# Substitutions in a minibinder against an Alicyclobacillus ring nuclease-like protein

A helical tryptophan offers a broad aromatic face at this site, which continues past hydrophobic and acidic residues to loops and an exposed strand edge. The target is a CRISPR system ring nuclease SSO1393-like domain-containing protein from Alicyclobacillus, and the sequence shown may be one domain of it.

Target: MSAWNGIPKEQWGEHAYPQLVANLTAYPHRSVEMSIYRGAQNVPAYKKDYIEHHLLVPDSHEAVLAAKAIQQVTEEQGGECIFNEKQDRIQGLDPYDSVAFLRKGLPSFLERIHKIVDEEFPNDPNDPTVLINVTSGYKAITPYTSAMAFIYHLPLIYKYEQSPSILVMHPLPFELDTRVVEANYEVFAHLRYGANVGEWKDRAEYQRLLRLGYIDEVDDVCALNGTGSLLLFAFEHDAAVVDMTKEVKEAVINSSELRDRIFKFARDPQLRESKTELKNGHFVFDDGDNPYRLFYEKGIVQRVYAAYANHDEYERQLRRPKAHRYAYERVKVVRTGDGYDVEELWSPSVRS

Starting 94-residue binder: LDFFDFLKKKFKELKRRRRADDFSDEFRERREEIFEEAEEIIKRMEEAMENGDDGDEEEMEELLEELENKLVELIIVFFHDIFIISIPKPKKES

Nothing was tested at the bench, so all structures and effects on binding are computed predictions.

The binder's first and third helices lay against target Trp12. A loop at binder positions 79 to 84 led into a strand, 85 to 89, that paired with the target's backbone. Each variant was made from, and compared with, the best design so far. All substitutions are in the binder.

## Glutamate 68 to proline, isoleucine 75 to leucine

In the third helix, Glu68 hydrogen-bonded to target Trp12 and His15, while Ile75 rested against target Trp12, Leu20 and Glu62. The pair was predicted to be tolerated and was not kept. Leu75, an isomer, had the same neighbors. Pro68 traded the hydrogen bonds for contact with target Trp4, suggesting they were dispensable.

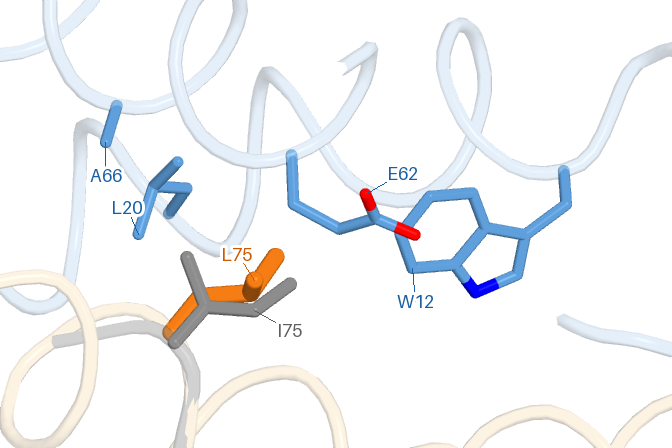
Isoleucine 75 to leucine near target Trp12, Leu20 and Glu62, with the old side chain gray, the new one orange and target residues blue. Each close-up shows one of several predicted models, with close polar atoms joined by dashes; a bond that most other predictions lack is treated as absent in the text.

## Glutamate 73 to glutamine, isoleucine 76 to valine

On the same helix, Glu73 grazed target Asn23 and Arg30; Ile76 touched both, plus Leu20, Leu24 and Ser31. Predicted binding was about unchanged, and the starting design stayed. Gln73 remained peripheral, and Val76 kept only target Leu24 and Arg30, apparently enough for this patch.

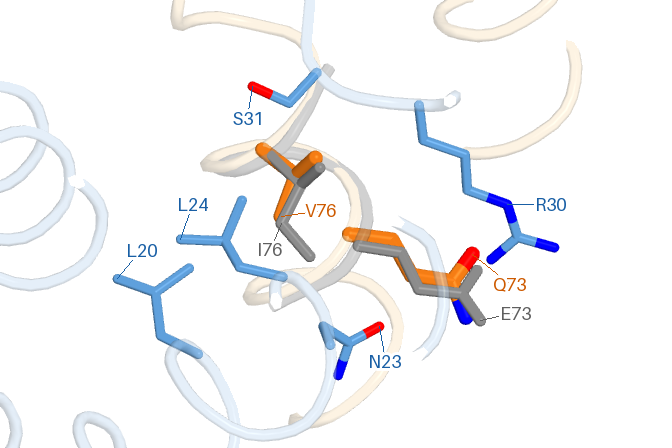
Isoleucine 76 to valine and glutamate 73 to glutamine, near target Asn23, Leu24 and Arg30.

## Arginine 17 to phenylalanine, leucine 71 to isoleucine, phenylalanine 83 to leucine

Helical Arg17 brushed target Ser60, Glu62 and Tyr96, and Leu71 touched target Trp12. Loop residue Phe83 lay against target Leu56 and Phe109. The calculation had no preference, so nothing was retained. Phe17 met target Tyr96, Ile71 kept Trp12, and Leu83 added target Ile113 and Thr145. Position 83 evidently did not require a ring.

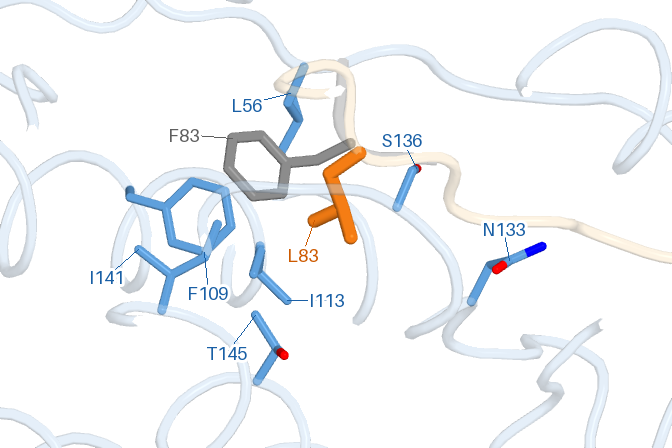
Phenylalanine 83 to leucine among target Leu56, Phe109, Ile113 and Thr145.

## Leucine 64 to methionine, isoleucine 87 to valine

Helical Leu64 touched target Trp4. In the strand, Ile87 bonded to the backbone of target Glu52 and contacted Glu120. The predicted effect was neutral, and the design stood. Met64 lost steady contact, while Val87 preserved both interactions, as might be expected of another branched, strand-friendly residue.

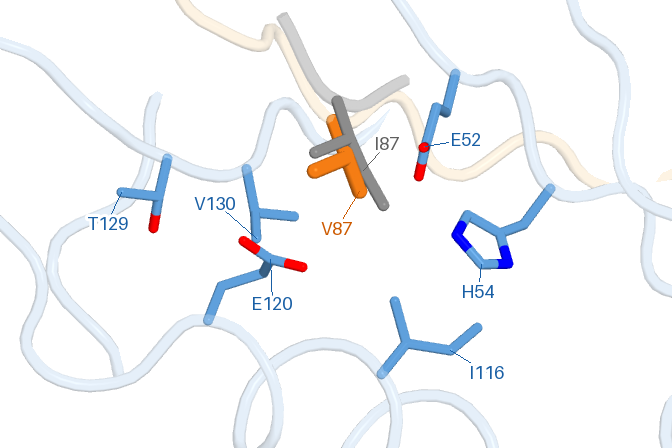
Isoleucine 87 to valine beside target Glu52 and Glu120.

## Phenylalanine 3 to methionine, aspartate 21 to phenylalanine, isoleucine 82 to asparagine

Helical Phe3 touched target Trp12. In the loops, Asp21 made a backbone hydrogen bond to target Lys139, and Ile82 contacted target Glu33, Leu55, Val57 and Ala66. This variant, too, was predicted to be tolerated and was set aside. Met3 kept target Trp12 and Phe21 found Tyr138, but Asn82 retained only Val57 and a backbone bond to Ser136. Gains and losses may have canceled.

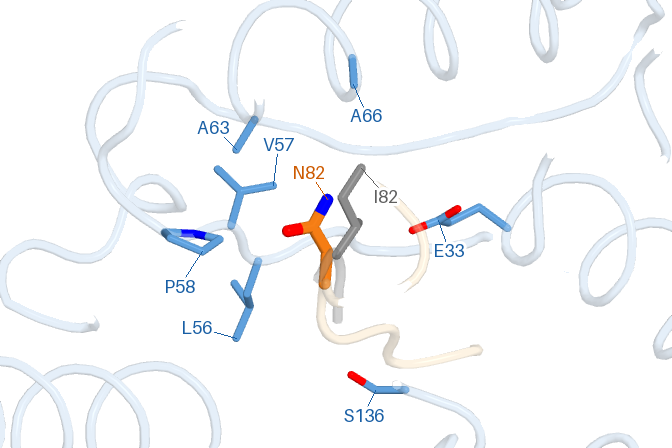
Isoleucine 82 to asparagine near target Val57, Ala66 and Ser136.

## Lysine 89 to tyrosine, lysine 92 to isoleucine

At the strand's end, Lys89 formed salt bridges with target Glu52 and Glu120; beyond it, Lys92 touched target Tyr50. Predicted binding held level, and both lysines stayed. Ile92 lost steady contact. Tyr89 kept the backbone pairing with target Tyr50 and hydrogen-bonded to Glu52, perhaps compensating for the lost charge.

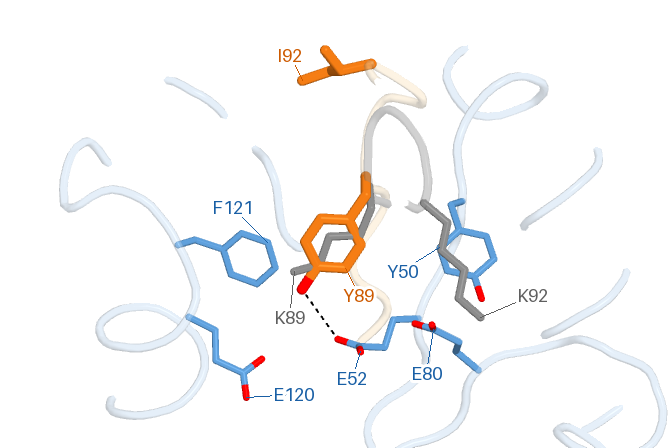
Lysine 89 to tyrosine and lysine 92 to isoleucine, near target Tyr50, Glu52 and Glu120.

## Isoleucine 84 to glutamine, lysine 89 to arginine

Loop residue Ile84 contacted target Glu33, Ile36 and Tyr37 and paired with the backbone of Asn133; Lys89 bridged the two target glutamates. The pair was neither favored nor disfavored by the calculation and was dropped. Arg89 preserved both salt bridges. Gln84 exchanged hydrophobic contacts for hydrogen bonds to target Glu33, His53 and Asn133, seemingly an even trade.

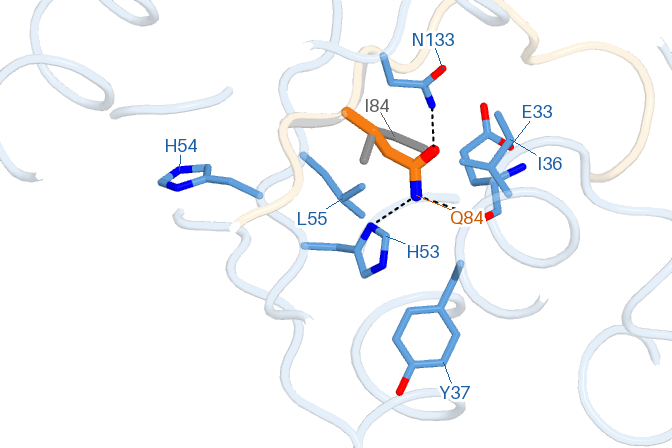
Isoleucine 84 to glutamine among target Glu33, His53 and Asn133.

## Aspartate 21 to histidine, phenylalanine 83 to glycine

Asp21 bonded to target Lys139, and Phe83 touched target Leu56 and Phe109. Predicted binding was stronger, making this the best design so far. His21 settled against target Tyr138, while Gly83 kept only the backbone bond to Leu56. Glycine's flexibility may have let the loop reseat, although neither substitution was tried alone.

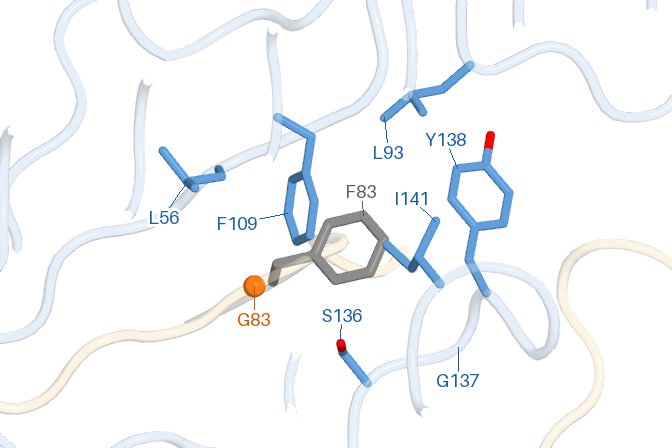
Phenylalanine 83 to glycine near target Leu56, Phe109 and Tyr138.

## Glutamate 68 to lysine, valine 77 to tryptophan

Glu68 now hydrogen-bonded to target His15, and Val77, on the same helix, skimmed target Arg30. The pair was predicted to weaken binding and was discarded. Lys68 touched target Trp4 instead, and Trp77 leaned on Arg30. Since proline had also removed the hydrogen bonding without penalty, the new positive charge or the tryptophan's bulk is a likelier cause.

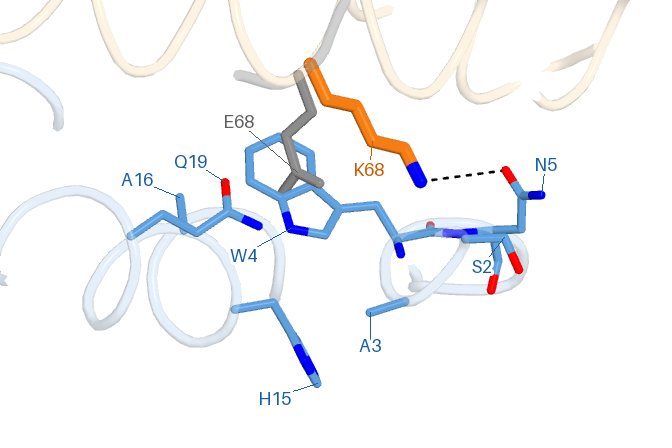
Glutamate 68 to lysine near target Trp4 and His15.

## Lysine 9 to glutamate, isoleucine 84 to glutamine, serine 86 to isoleucine

The binder's helical Lys9 had no steady partner. Ile84 touched target Tyr37 and Asn133, and strand residue Ser86 hydrogen-bonded to target His53. The predicted effect was negligible, so none was kept. Glu9 stayed clear of the target, Gln84 bonded to target His53, and Ile86 reached target Ile36. The two had roughly swapped polar and hydrophobic roles.

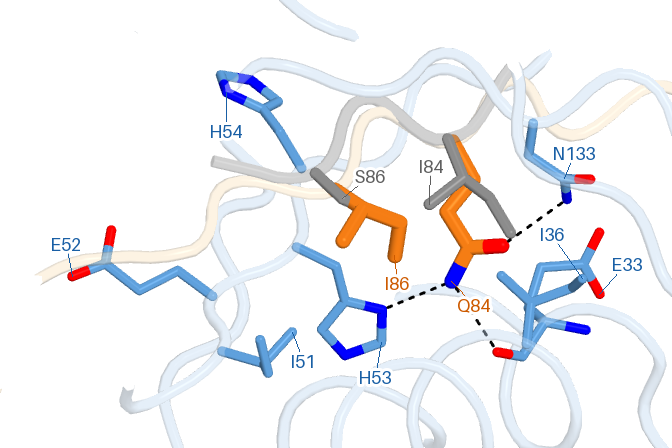
Isoleucine 84 to glutamine and serine 86 to isoleucine, near target Ile36, His53 and Asn133.

## Alanine 20 to leucine, aspartate 22 to alanine, isoleucine 84 to glutamine

Ala20, ending the first helix, touched target Pro95, and loop residue Asp22 grazed target Gly137 and Lys139. Ile84 still met target Tyr37 and Asn133. The combination was predicted to be advantageous and was carried forward. Leu20 added contact with target Tyr138 and a backbone bond to Lys139, and Ala22 paired with target Gly137. Gln84 now bonded to the backbones of target Asn133 and Ser136. Earlier Gln84 variants were neutral, which points toward positions 20 and 22 or a joint effect.

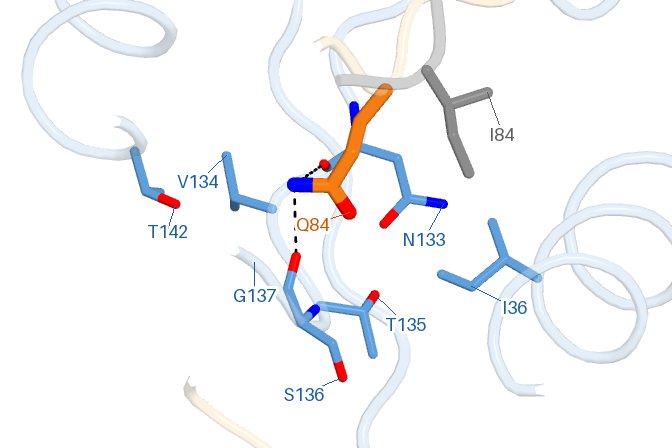
Isoleucine 84 to glutamine beside target Asn133 and Ser136.

## Histidine 80 to isoleucine, lysine 89 to glutamate

Loop residue His80 bonded through its backbone to target Glu33 and touched Glu62, Ala63 and Ala66. Lys89 held its salt bridges. Predicted binding was far weaker, and the variant was abandoned. Ile80 fitted against the target alanines but lost the hydrogen bond, while Glu89 put negative charge beside target Glu52. As uncharged tyrosine had been tolerated at 89, repulsion is plausible, though Ile80 may share responsibility.

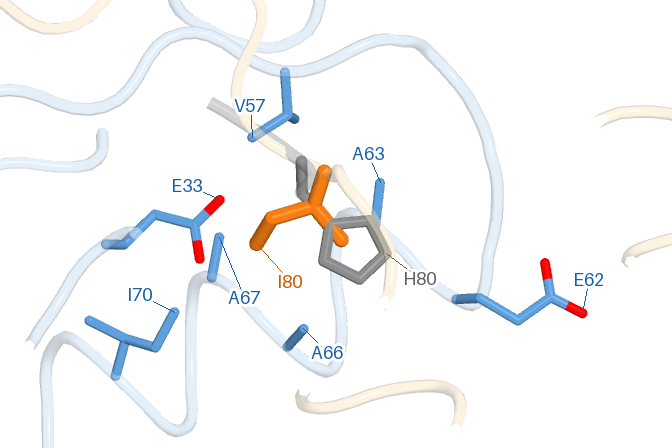
Histidine 80 to isoleucine among target Glu33, Glu62, Ala63 and Ala66.

## Histidine 21 to tyrosine, isoleucine 82 to valine

His21 touched target Tyr138. Ile82 had shifted, now pairing with the backbone of target Leu56 and contacting Val57, Pro58, Ile90, Phe109 and Tyr138. The calculation favored this pair, which became the best design so far. Tyr21 stayed on target Tyr138, and Val82 kept most contacts, losing Val57 and Ile90 but gaining Leu93. A larger ring or a snugger valine could have helped; the contacts do not distinguish them.

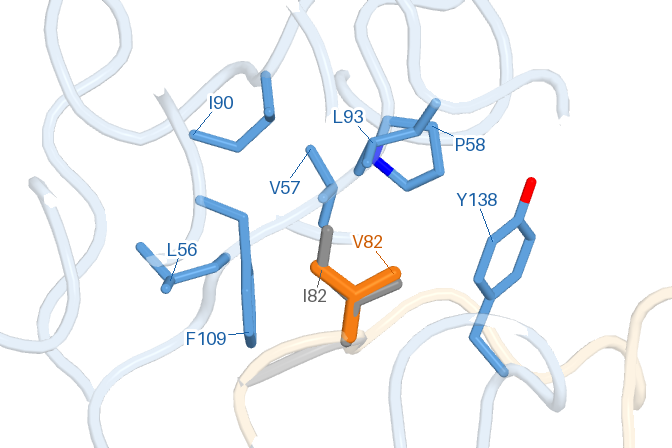
Isoleucine 82 to valine among target Leu56, Pro58, Leu93 and Phe109.

## Glutamate 61 to aspartate, aspartate 81 to proline

Helical Glu61 barely reached target Trp4 and Asn5. In the loop, Asp81 bonded through its backbone to target Glu33 and also to the backbone of Leu56. The substitutions were predicted to be severely damaging and were not adopted. Asp61 met target Met1 and Ser2, while Pro81 lost both hydrogen bonds. Proline has no backbone NH and restricts loop geometry, making it the likelier cause.

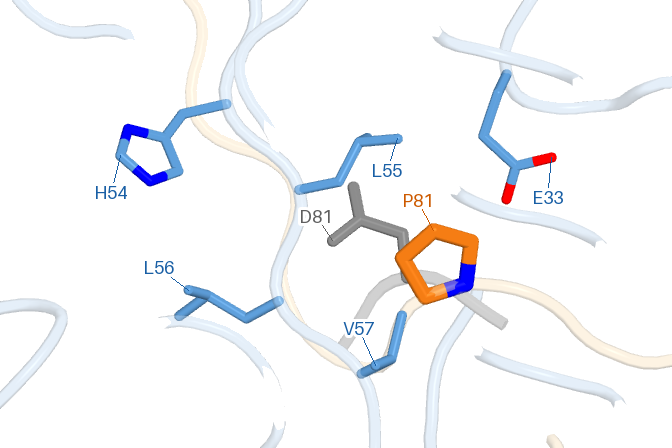
Aspartate 81 to proline near target Glu33, Leu55 and Leu56.

## Leucine 7 to phenylalanine, phenylalanine 79 to tyrosine

Helical Leu7 grazed target Trp12, and loop residue Phe79 lay against target Val32, Glu33, Ile36, Ser136 and Gly137. Predicted binding hardly moved, so the design stood. Phe7 touched target Trp4 and Trp12 without evident benefit. Tyr79 kept the same neighbors, suggesting room for a hydroxyl.

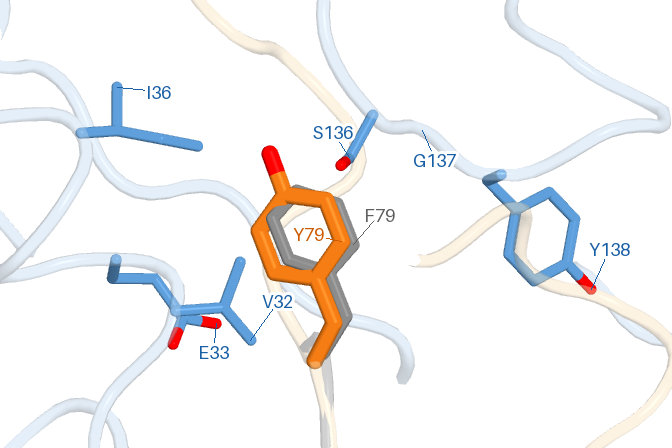
Phenylalanine 79 to tyrosine among target Val32, Glu33 and Ile36.

## Phenylalanine 79 to tyrosine, glutamine 84 to asparagine

Phe79 occupied that same pocket, and Gln84 bonded to the backbones of target Asn133 and Ser136. Both substitutions together were predicted to be tolerated, and neither was kept. Tyr79 again preserved its contacts. The shorter Asn84 lost its side-chain bond to target Asn133 but still reached Ser136, which apparently sufficed.

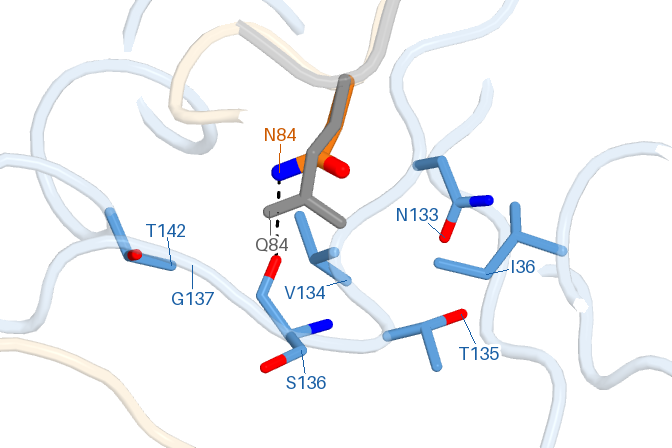
Glutamine 84 to asparagine beside target Asn133 and Ser136.

## What the predictions favor against this target

The best design overall carried Leu20, Tyr21, Ala22, Val82, Gly83 and Gln84. It had a confidently modelled interface and far stronger predicted binding than the start.

Final binder: LDFFDFLKKKFKELKRRRRLYAFSDEFRERREEIFEEAEEIIKRMEEAMENGDDGDEEEMEELLEELENKLVELIIVFFHDVGQISIPKPKKES

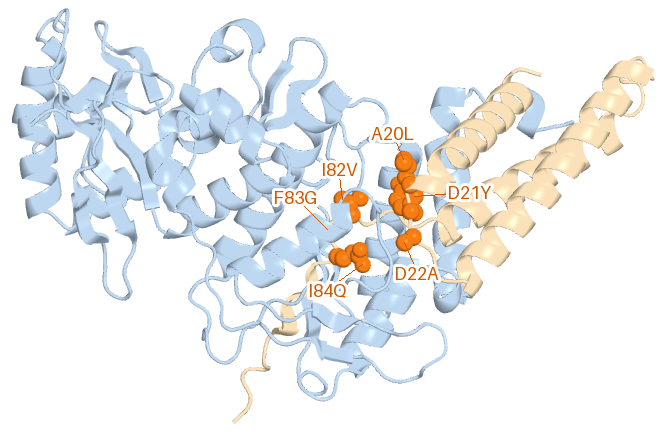
The final complex, with the target pale blue, the binder pale orange and side chains that differ from the start as orange spheres.

The predictions favor hydrophobic side chains at binder positions 3, 6, 71, 75 and 76, covering target Trp12, Leu20 and Leu24, with some freedom in shape. Around target Tyr138 they favor leucine at 20, a ring at 21 and alanine at 22, with backbone bonds to target Gly137 and Lys139.

In the long binder loop, they favor an aromatic at 79, histidine and aspartate at 80 and 81 near target Glu33, a small branched hydrophobe at 82, glycine at 83 and an amide at 84. The strand should keep its backbone pairing and end with a basic or neutral hydrogen-bond donor at 89, facing target Glu52 and Glu120.

The main things to avoid are proline at 81 and an acid at 89, followed by isoleucine at 80 and lysine at 68 together with tryptophan at 77. Because substitutions came in groups, these single-position preferences remain inferences.